User: The target is the archaeal molybdenum cofactor biosynthesis protein MoaE.

Target sequence: MKSRISRKPIDPTKALESVMDEDAGGIVLFVGTIRNQTKGKEVKGLEYEVYRPMAELQIARLEEEIRKRWPVKSIRLIHREGRLKVGEVSVVVAVSAMHREEAFEAARYAIDRIKESFPIWKREKFKGGRYAWVKGTPIQSYPASDRAISDSQTNSRETVRPRTRSLVEA

Starting minibinder: MKIDPELLKLLTPEDRKRYLELQLVVKESVENGNSDAAQEIILEMAYELLKDMPSEIGDKVYDQIVKNMGWRNGL

The predicted pose of the binder on its target:
Amino acid sequence: MKSRISRKPIDPTKALESVMDEDAGGIVLFVGTIRNQTKGKEVKGLEYEVYRPMAELQIARLEEEIRKRWPVKSIRLIHREGRLKVGEVSVVVAVSAMHREEAFEAARYAIDRIKESFPIWKREKFKGGRYAWVKGTPIQSYPASDRAISDSQTNSRETVRPRTRSLVEA
Amino acid sequence: MKIDPELLKLLTPEDRKRYLELQLVVKESVENGNSDAAQEIILEMAYELLKDMPSEIGDKVYDQIVKNMGWRNGL
Repeated sequence: MKSRISRKPIDPTKALESVMDEDAGGIVLFVGTIRNQTKGKEVKGLEYEVYRPMAELQIARLEEEIRKRWPVKSIRLIHREGRLKVGEVSVVVAVSAMHREEAFEAARYAIDRIKESFPIWKREKFKGGRYAWVKGTPIQSYPASDRAISDSQTNSRETVRPRTRSLVEA
Repeated sequence: MKIDPELLKLLTPEDRKRYLELQLVVKESVENGNSDAAQEIILEMAYELLKDMPSEIGDKVYDQIVKNMGWRNGL
């Protein structure tokens, strides 16, 4: 089993088994699932679109970085692409290491980097059939951001997800 | 649009030129509402620029592109 973008349902148990190692005394499995609400609105499902060449590069670089920083035995990063229903698994991070501390630290770092920067866009389908983009939703030109910080900044707004890519995530 | 001058010092002359060209495309895309087609082009240009960079430098370049496009979550 390899770290990848998957169009097929993710099996967390197989991911866990794939990182087992006789020298590993600690395994951490993070399982991300589709929730039934976003910002108080009921969610019926969502679609992930992924730019695979960059996502594969990011996976490889993230694994390289983690192995430099922690003495992990194995790591598996699997993110789903396509349409998902509430409760389906969207992402798995599995890490094995000799001791639990490294496994926890590496797994936390991995999922935070995936959420922060991977070119994975999502469009949530709300009750009533409307789609909303959570991050980077294009709008007609708007003033330069008040800056940076994403204190209360929302990512881009809701739009219909065309074949090309959504700007909205989360 | 933000371009970190310390990051530019880490790039080869060839990568610096390509990076600055990409950031101009990013600026134009943002000014025109970040169409899906423009974002696909930017991702392709970013991949071609980054695929051969050392990982530490490439991650910094990519993060700045993500920030300027508004792709990051509002963490």

Every structure and outcome here is computed, with effects judged by comparing predicted interfaces rather than by measurement.

True or false: the binder replacement Leu50Gln weakens predicted binding.

Advisor: True, predicted binding becomes weaker. Leu50, in the binder's third helix, rests against target Met54 while its backbone hydrogen-bonds to target Arg61. The mutant has no reliable placement on the target. A polar amide is probably a poor partner for methionine, and the starting design remains the current lead.

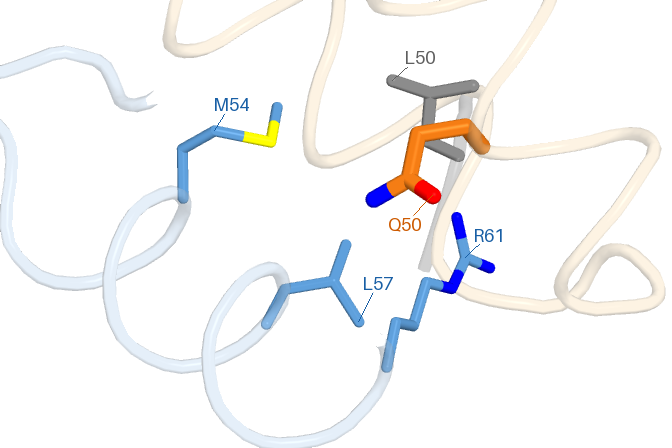
Leu50Gln is shown with the old side chain in gray, the new one in orange, and target Met54, Leu57 and Arg61 in blue. Dashes in these pictures mark polar contacts in a single prediction; the discussion ignores those that don't recur across predictions.

User: Rank Asn73Arg against the current lead: which is expected to bind more strongly?

Advisor: Neither; they look equivalent in the predictions. Binder loop residue Asn73 only grazes target Lys115 and Lys135. In a shifted pose, arginine brushes target Lys115 and Glu116, apparently too lightly for its charge to matter. Asn73 stays.

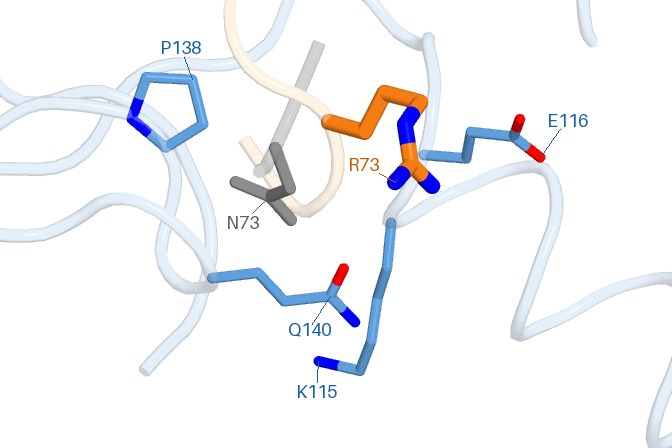
Asn73Arg is shown with target Lys115, Glu116, Pro138 and Gln140.

User: Would Asp59Gln make the modelled binding worse or better?

Advisor: Better, as modelled. Asp59, in the binder's fourth helix, sits near target Glu65, another negative charge. With glutamine the pose shifts, and the neutral side chain hydrogen-bonds to target Gln58 and lies against Arg61. Both the relief of repulsion and the new contacts plausibly contribute. This mutant becomes the current lead.

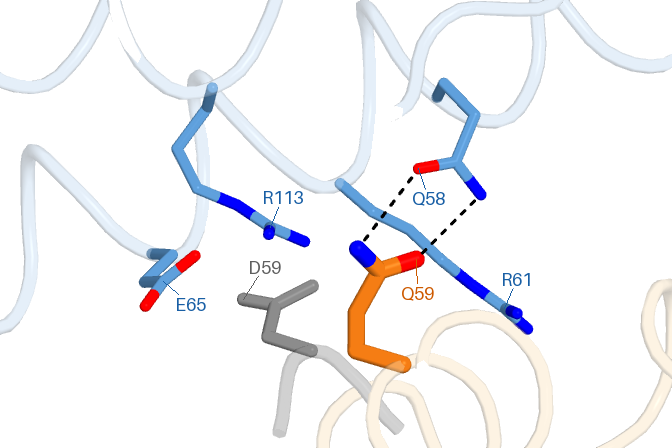
Asp59Gln is shown with target Gln58, Arg61, Glu65 and Arg113.

User: Compared with the current lead, does Tyr47Glu improve predicted binding?

Advisor: No, predicted binding declines sharply. Tyr47, in the binder's third helix, covers Pro53, Met54 and Leu57 on a target helix. Glutamate yields no dependable pose, probably because it puts a charge against a nonpolar patch that suits a broad ring. Tyr47 stays.

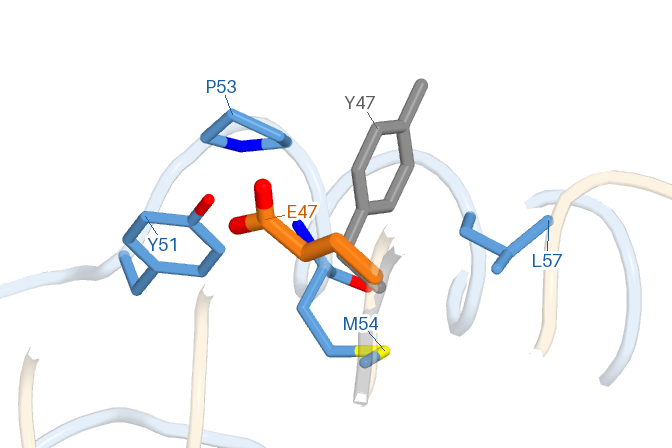
Tyr47Glu is shown with target Tyr51, Pro53, Met54 and Leu57.

User: Tell me plainly whether Asp63Trp helps or harms.

Advisor: It harms predicted binding severely. Asp63, in the binder's fourth helix, forms a salt bridge with target Arg113. The tryptophan mutant cannot be placed with confidence. Losing the charge pair, adding a bulky ring, or both could be responsible, and Asp63 is kept.

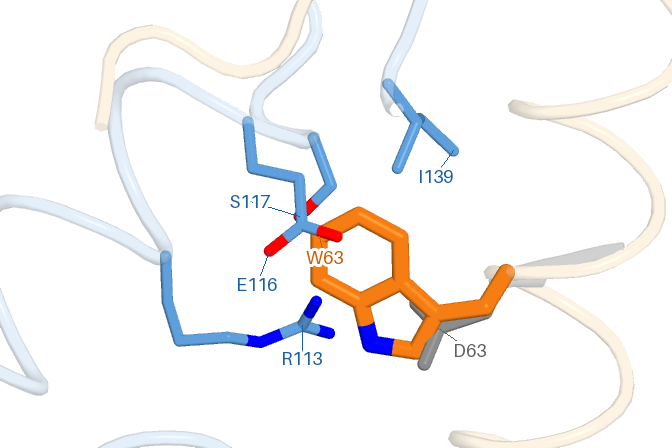
Asp63Trp is shown with target Arg113, Glu116, Ser117 and Ile139.

User: True or false: Tyr47Leu weakens predicted binding.

Advisor: True, it is predicted to be weaker. The pose shifts, yet leucine touches the same target residues as tyrosine, Pro53, Met54 and Leu57, so the contacts alone do not explain the loss. Leucine costs less than glutamate does, suggesting that nonpolar character matters and that the larger ring covers this patch best. The current lead keeps Tyr47.

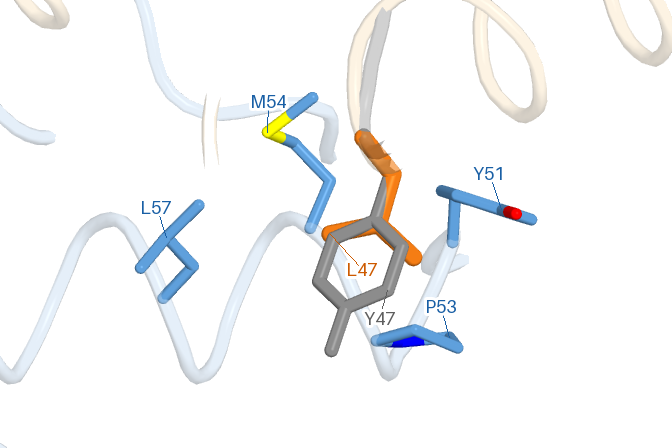
Tyr47Leu is shown with target Tyr51, Pro53, Met54 and Leu57.

User: Rank Tyr62Leu against the current lead: which should bind more strongly?

Advisor: The current lead is predicted to bind more strongly, so Tyr62 stays. From the binder's fourth helix, it contacts target Met54, Gln58 and Ser117 and hydrogen-bonds to the Ser117 backbone. Leucine, shorter and without a hydroxyl, retains only Gln58. As the pose shifts, binder Gln59 loses its packing against target Arg61. Binder Asn73 gains packing with target Lys115 and a hydrogen bond to its backbone, apparently too little to compensate.

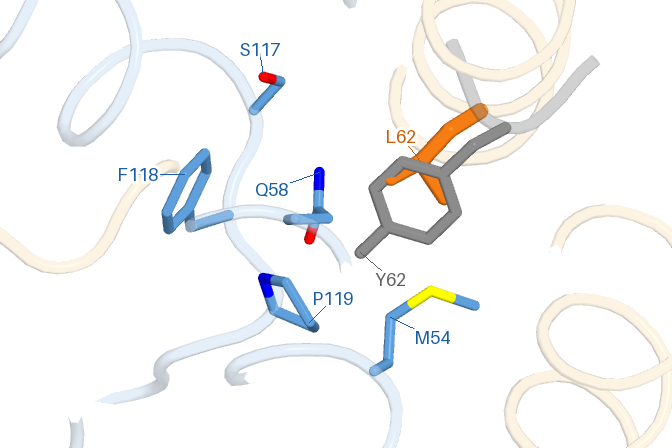
Tyr62Leu is shown with target Met54, Gln58, Ser117, Phe118 and Pro119.

User: Hypothetically, would Glu40Lys make binding worse or better?

Advisor: Far better, by prediction. Neither side chain at this position in the binder's third helix holds a steady target contact in this comparison, so direct contacts do not explain the gain. The pose shifts, bringing binder Leu43 and Trp71 against target Pro119. Reversing the charge may favor that seating indirectly. Lys40 joins Gln59 in the current lead.

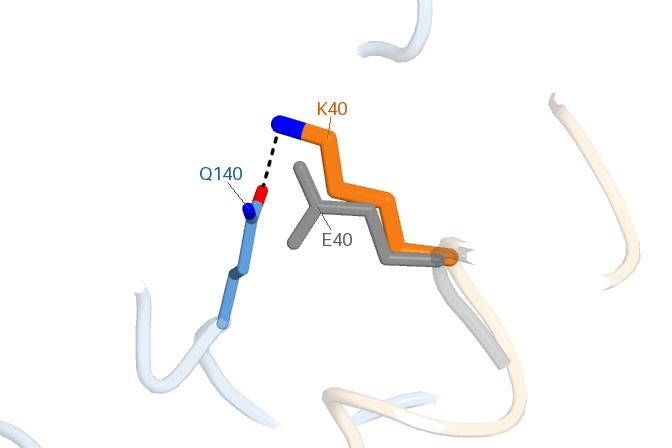
Glu40Lys is shown with target Gln140.

User: Does the Leu43Phe mutant have improved binding over the current lead in the predictions?

Advisor: Yes, predicted binding improves. Leu43, in the binder's third helix, lies against target Tyr51, Pro119 and Trp121. Phenylalanine keeps those partners, and its flat ring may fit better among their rings. The pose also adjusts so that binder Trp71 meets target Ser117 and hydrogen-bonds to the backbone of target Phe118. Phe43 is carried forward.

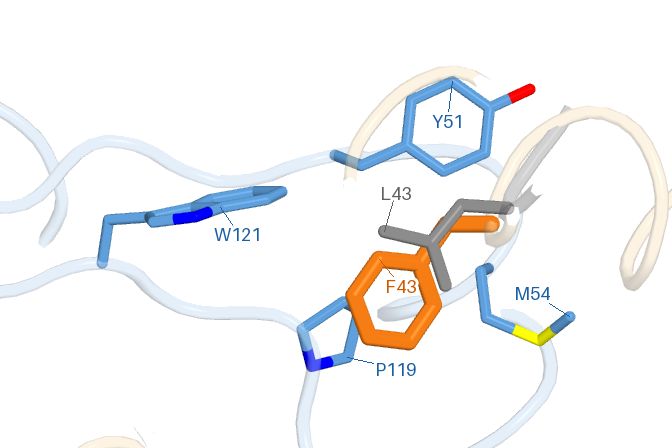
Leu43Phe is shown with target Tyr51, Met54, Pro119 and Trp121.

User: Say plainly whether Glu44Phe helps or harms.

Advisor: It greatly harms predicted binding. Glu44, in the binder's third helix, leans on target Tyr51, while the mutant gives no trustworthy pose. An aromatic partner for tyrosine sounds reasonable, but a rigid ring may not fit here, and without a pose the cause is uncertain. Glu44 stays.

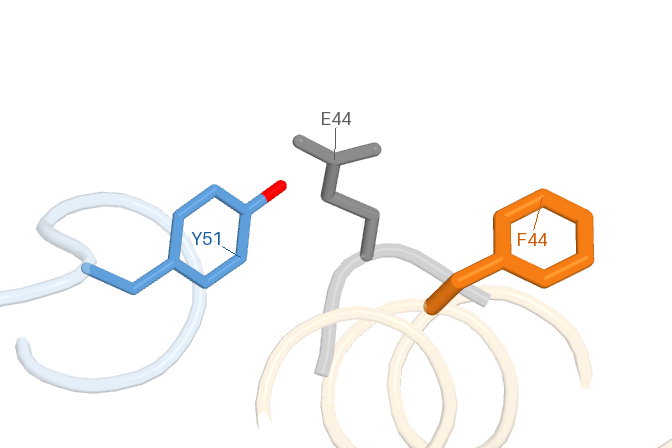
Glu44Phe is shown with target Tyr51.

User: True or false: Leu50Ile weakens predicted binding.

Advisor: False, predicted binding becomes stronger. Isoleucine keeps leucine's contact with target Met54 and its backbone hydrogen bond to Arg61, and also reaches target Leu57. In the shifted pose, the backbone of binder Lys51 bonds to Arg61 too. Together with the glutamine result, this suggests a nonpolar site where side-chain shape matters. Ile50 enters the current lead.

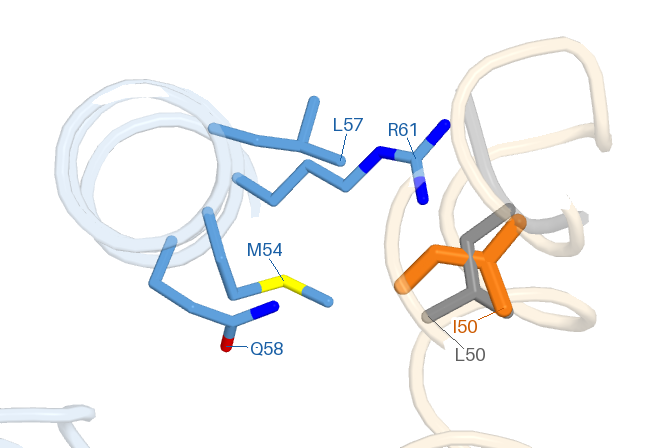
Leu50Ile is shown with target Met54, Leu57, Gln58 and Arg61.

User: Which ranks higher for predicted binding, Val66Gly or the current lead?

Advisor: Neither; the predictions are about equal. Val66, in the binder's fourth helix, touches target Ser117, and glycine has no lasting contact. The pose shifts and binder Asp36 meets target Trp121, so the valine contact may be minor or its loss offset. Val66 is retained.

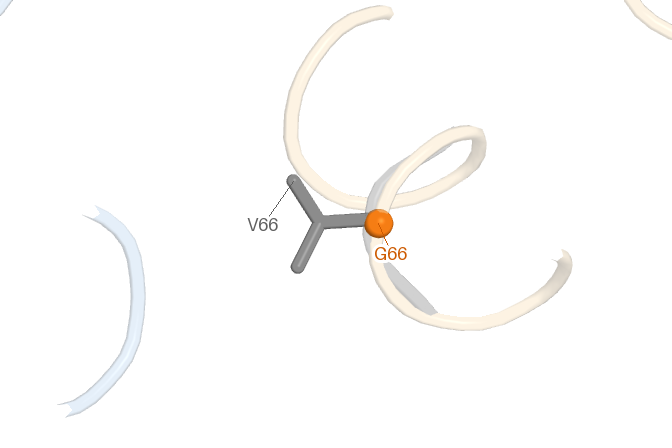
Val66Gly is shown with no target residue close enough to be drawn.

User: Would Met53Tyr be expected to make binding worse or better?

Advisor: Neither better nor worse, as modelled. This binder loop residue hydrogen-bonds to target Arg61 through its backbone, which either side chain allows. With the shift in pose, binder Asp36 meets target Trp121 and binder Gln59 bonds to Arg61, while binder Ser55 loses its hydrogen bond to target Glu64. These changes may cancel, and Met53 stays.

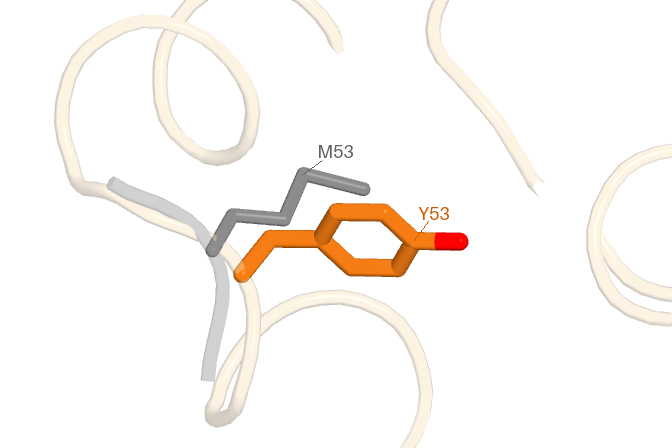
Met53Tyr is shown with no target residue near enough to appear.

User: Compared with the current lead, does Ser55Tyr improve predicted binding?

Advisor: No, predicted binding declines. Ser55, in the binder's fourth helix, touches target Arg61 and hydrogen-bonds to Glu64. Tyrosine spreads across target Arg61, Glu64, Glu65 and Lys68 but loses that bond. The pose shifts, bringing binder Asp36 against target Trp121 and breaking the backbone bond from binder Lys51 to Arg61. Broader contact with this charged surface seems a poor trade for hydrogen bonds, and Ser55 stays.

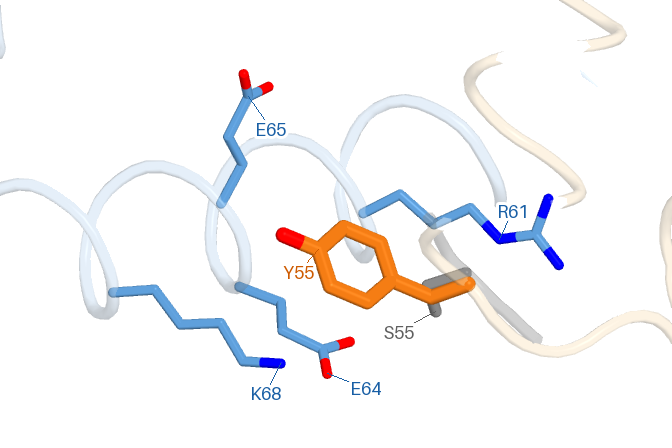
Ser55Tyr is shown with target Arg61, Glu64, Glu65 and Lys68.

User: Tell me plainly whether Glu44Ile helps or harms.

Advisor: Neither, really; predicted binding is on a par. Isoleucine rests on target Tyr51 as glutamate does, though the pose shifts. The negative charge therefore seems dispensable, which points to size or shape as phenylalanine's problem here. Glu44 is kept.

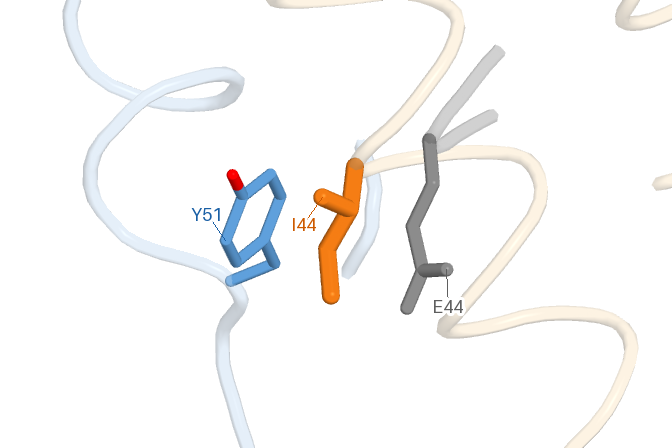
Glu44Ile is shown with target Tyr51.

User: Which design is best overall?

Advisor: The one carrying Glu40Lys, Leu43Phe, Leu50Ile and Asp59Gln. It is predicted to bind far better than the start, and its interface is modelled with confidence.

Final sequence: MKIDPELLKLLTPEDRKRYLELQLVVKESVENGNSDAAQKIIFEMAYELIKDMPSEIGQKVYDQIVKNMGWRNGL

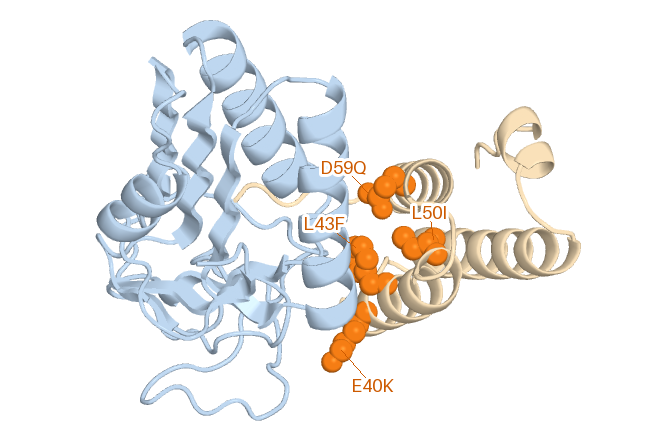
The whole final complex is shown with the target in pale blue, the binder in pale orange, and the side chains that differ from the start as orange spheres.

User: What does this target want from a binder?

Advisor: The predictions favor well-fitted nonpolar side chains along the binder's third helix: phenylalanine at 43 against target Tyr51, Pro119 and Trp121, tyrosine at 47 over Pro53, Met54 and Leu57, and isoleucine at 50 beside Met54 and Leu57. They strongly prefer lysine to glutamate at binder position 40. That lysine touches target Trp121 in the final complex, though the reason for its benefit is uncertain.

On the fourth helix they favor specific polar pairings: a small serine at 55 for target Glu64, neutral glutamine at 59 for Gln58, tyrosine at 62 reaching from Met54 to the Ser117 backbone, and aspartate at 63 for Arg113. The binder backbone at 50, 51 and 53 holds target Arg61, and binder Trp71 lies along the target from Ser117 to Trp121, although no replacement tests that tryptophan. Binder positions 53, 66 and 73 tolerate the replacements tried, as 44 tolerates isoleucine.

The predictions argue against glutamate at 47 or glutamine at 50 on the nonpolar patch, an acid at 59 beside target Glu65, shrinking Tyr47 or Tyr62 to leucine, and bulky aromatic rings at binder positions 44, 55 and 63.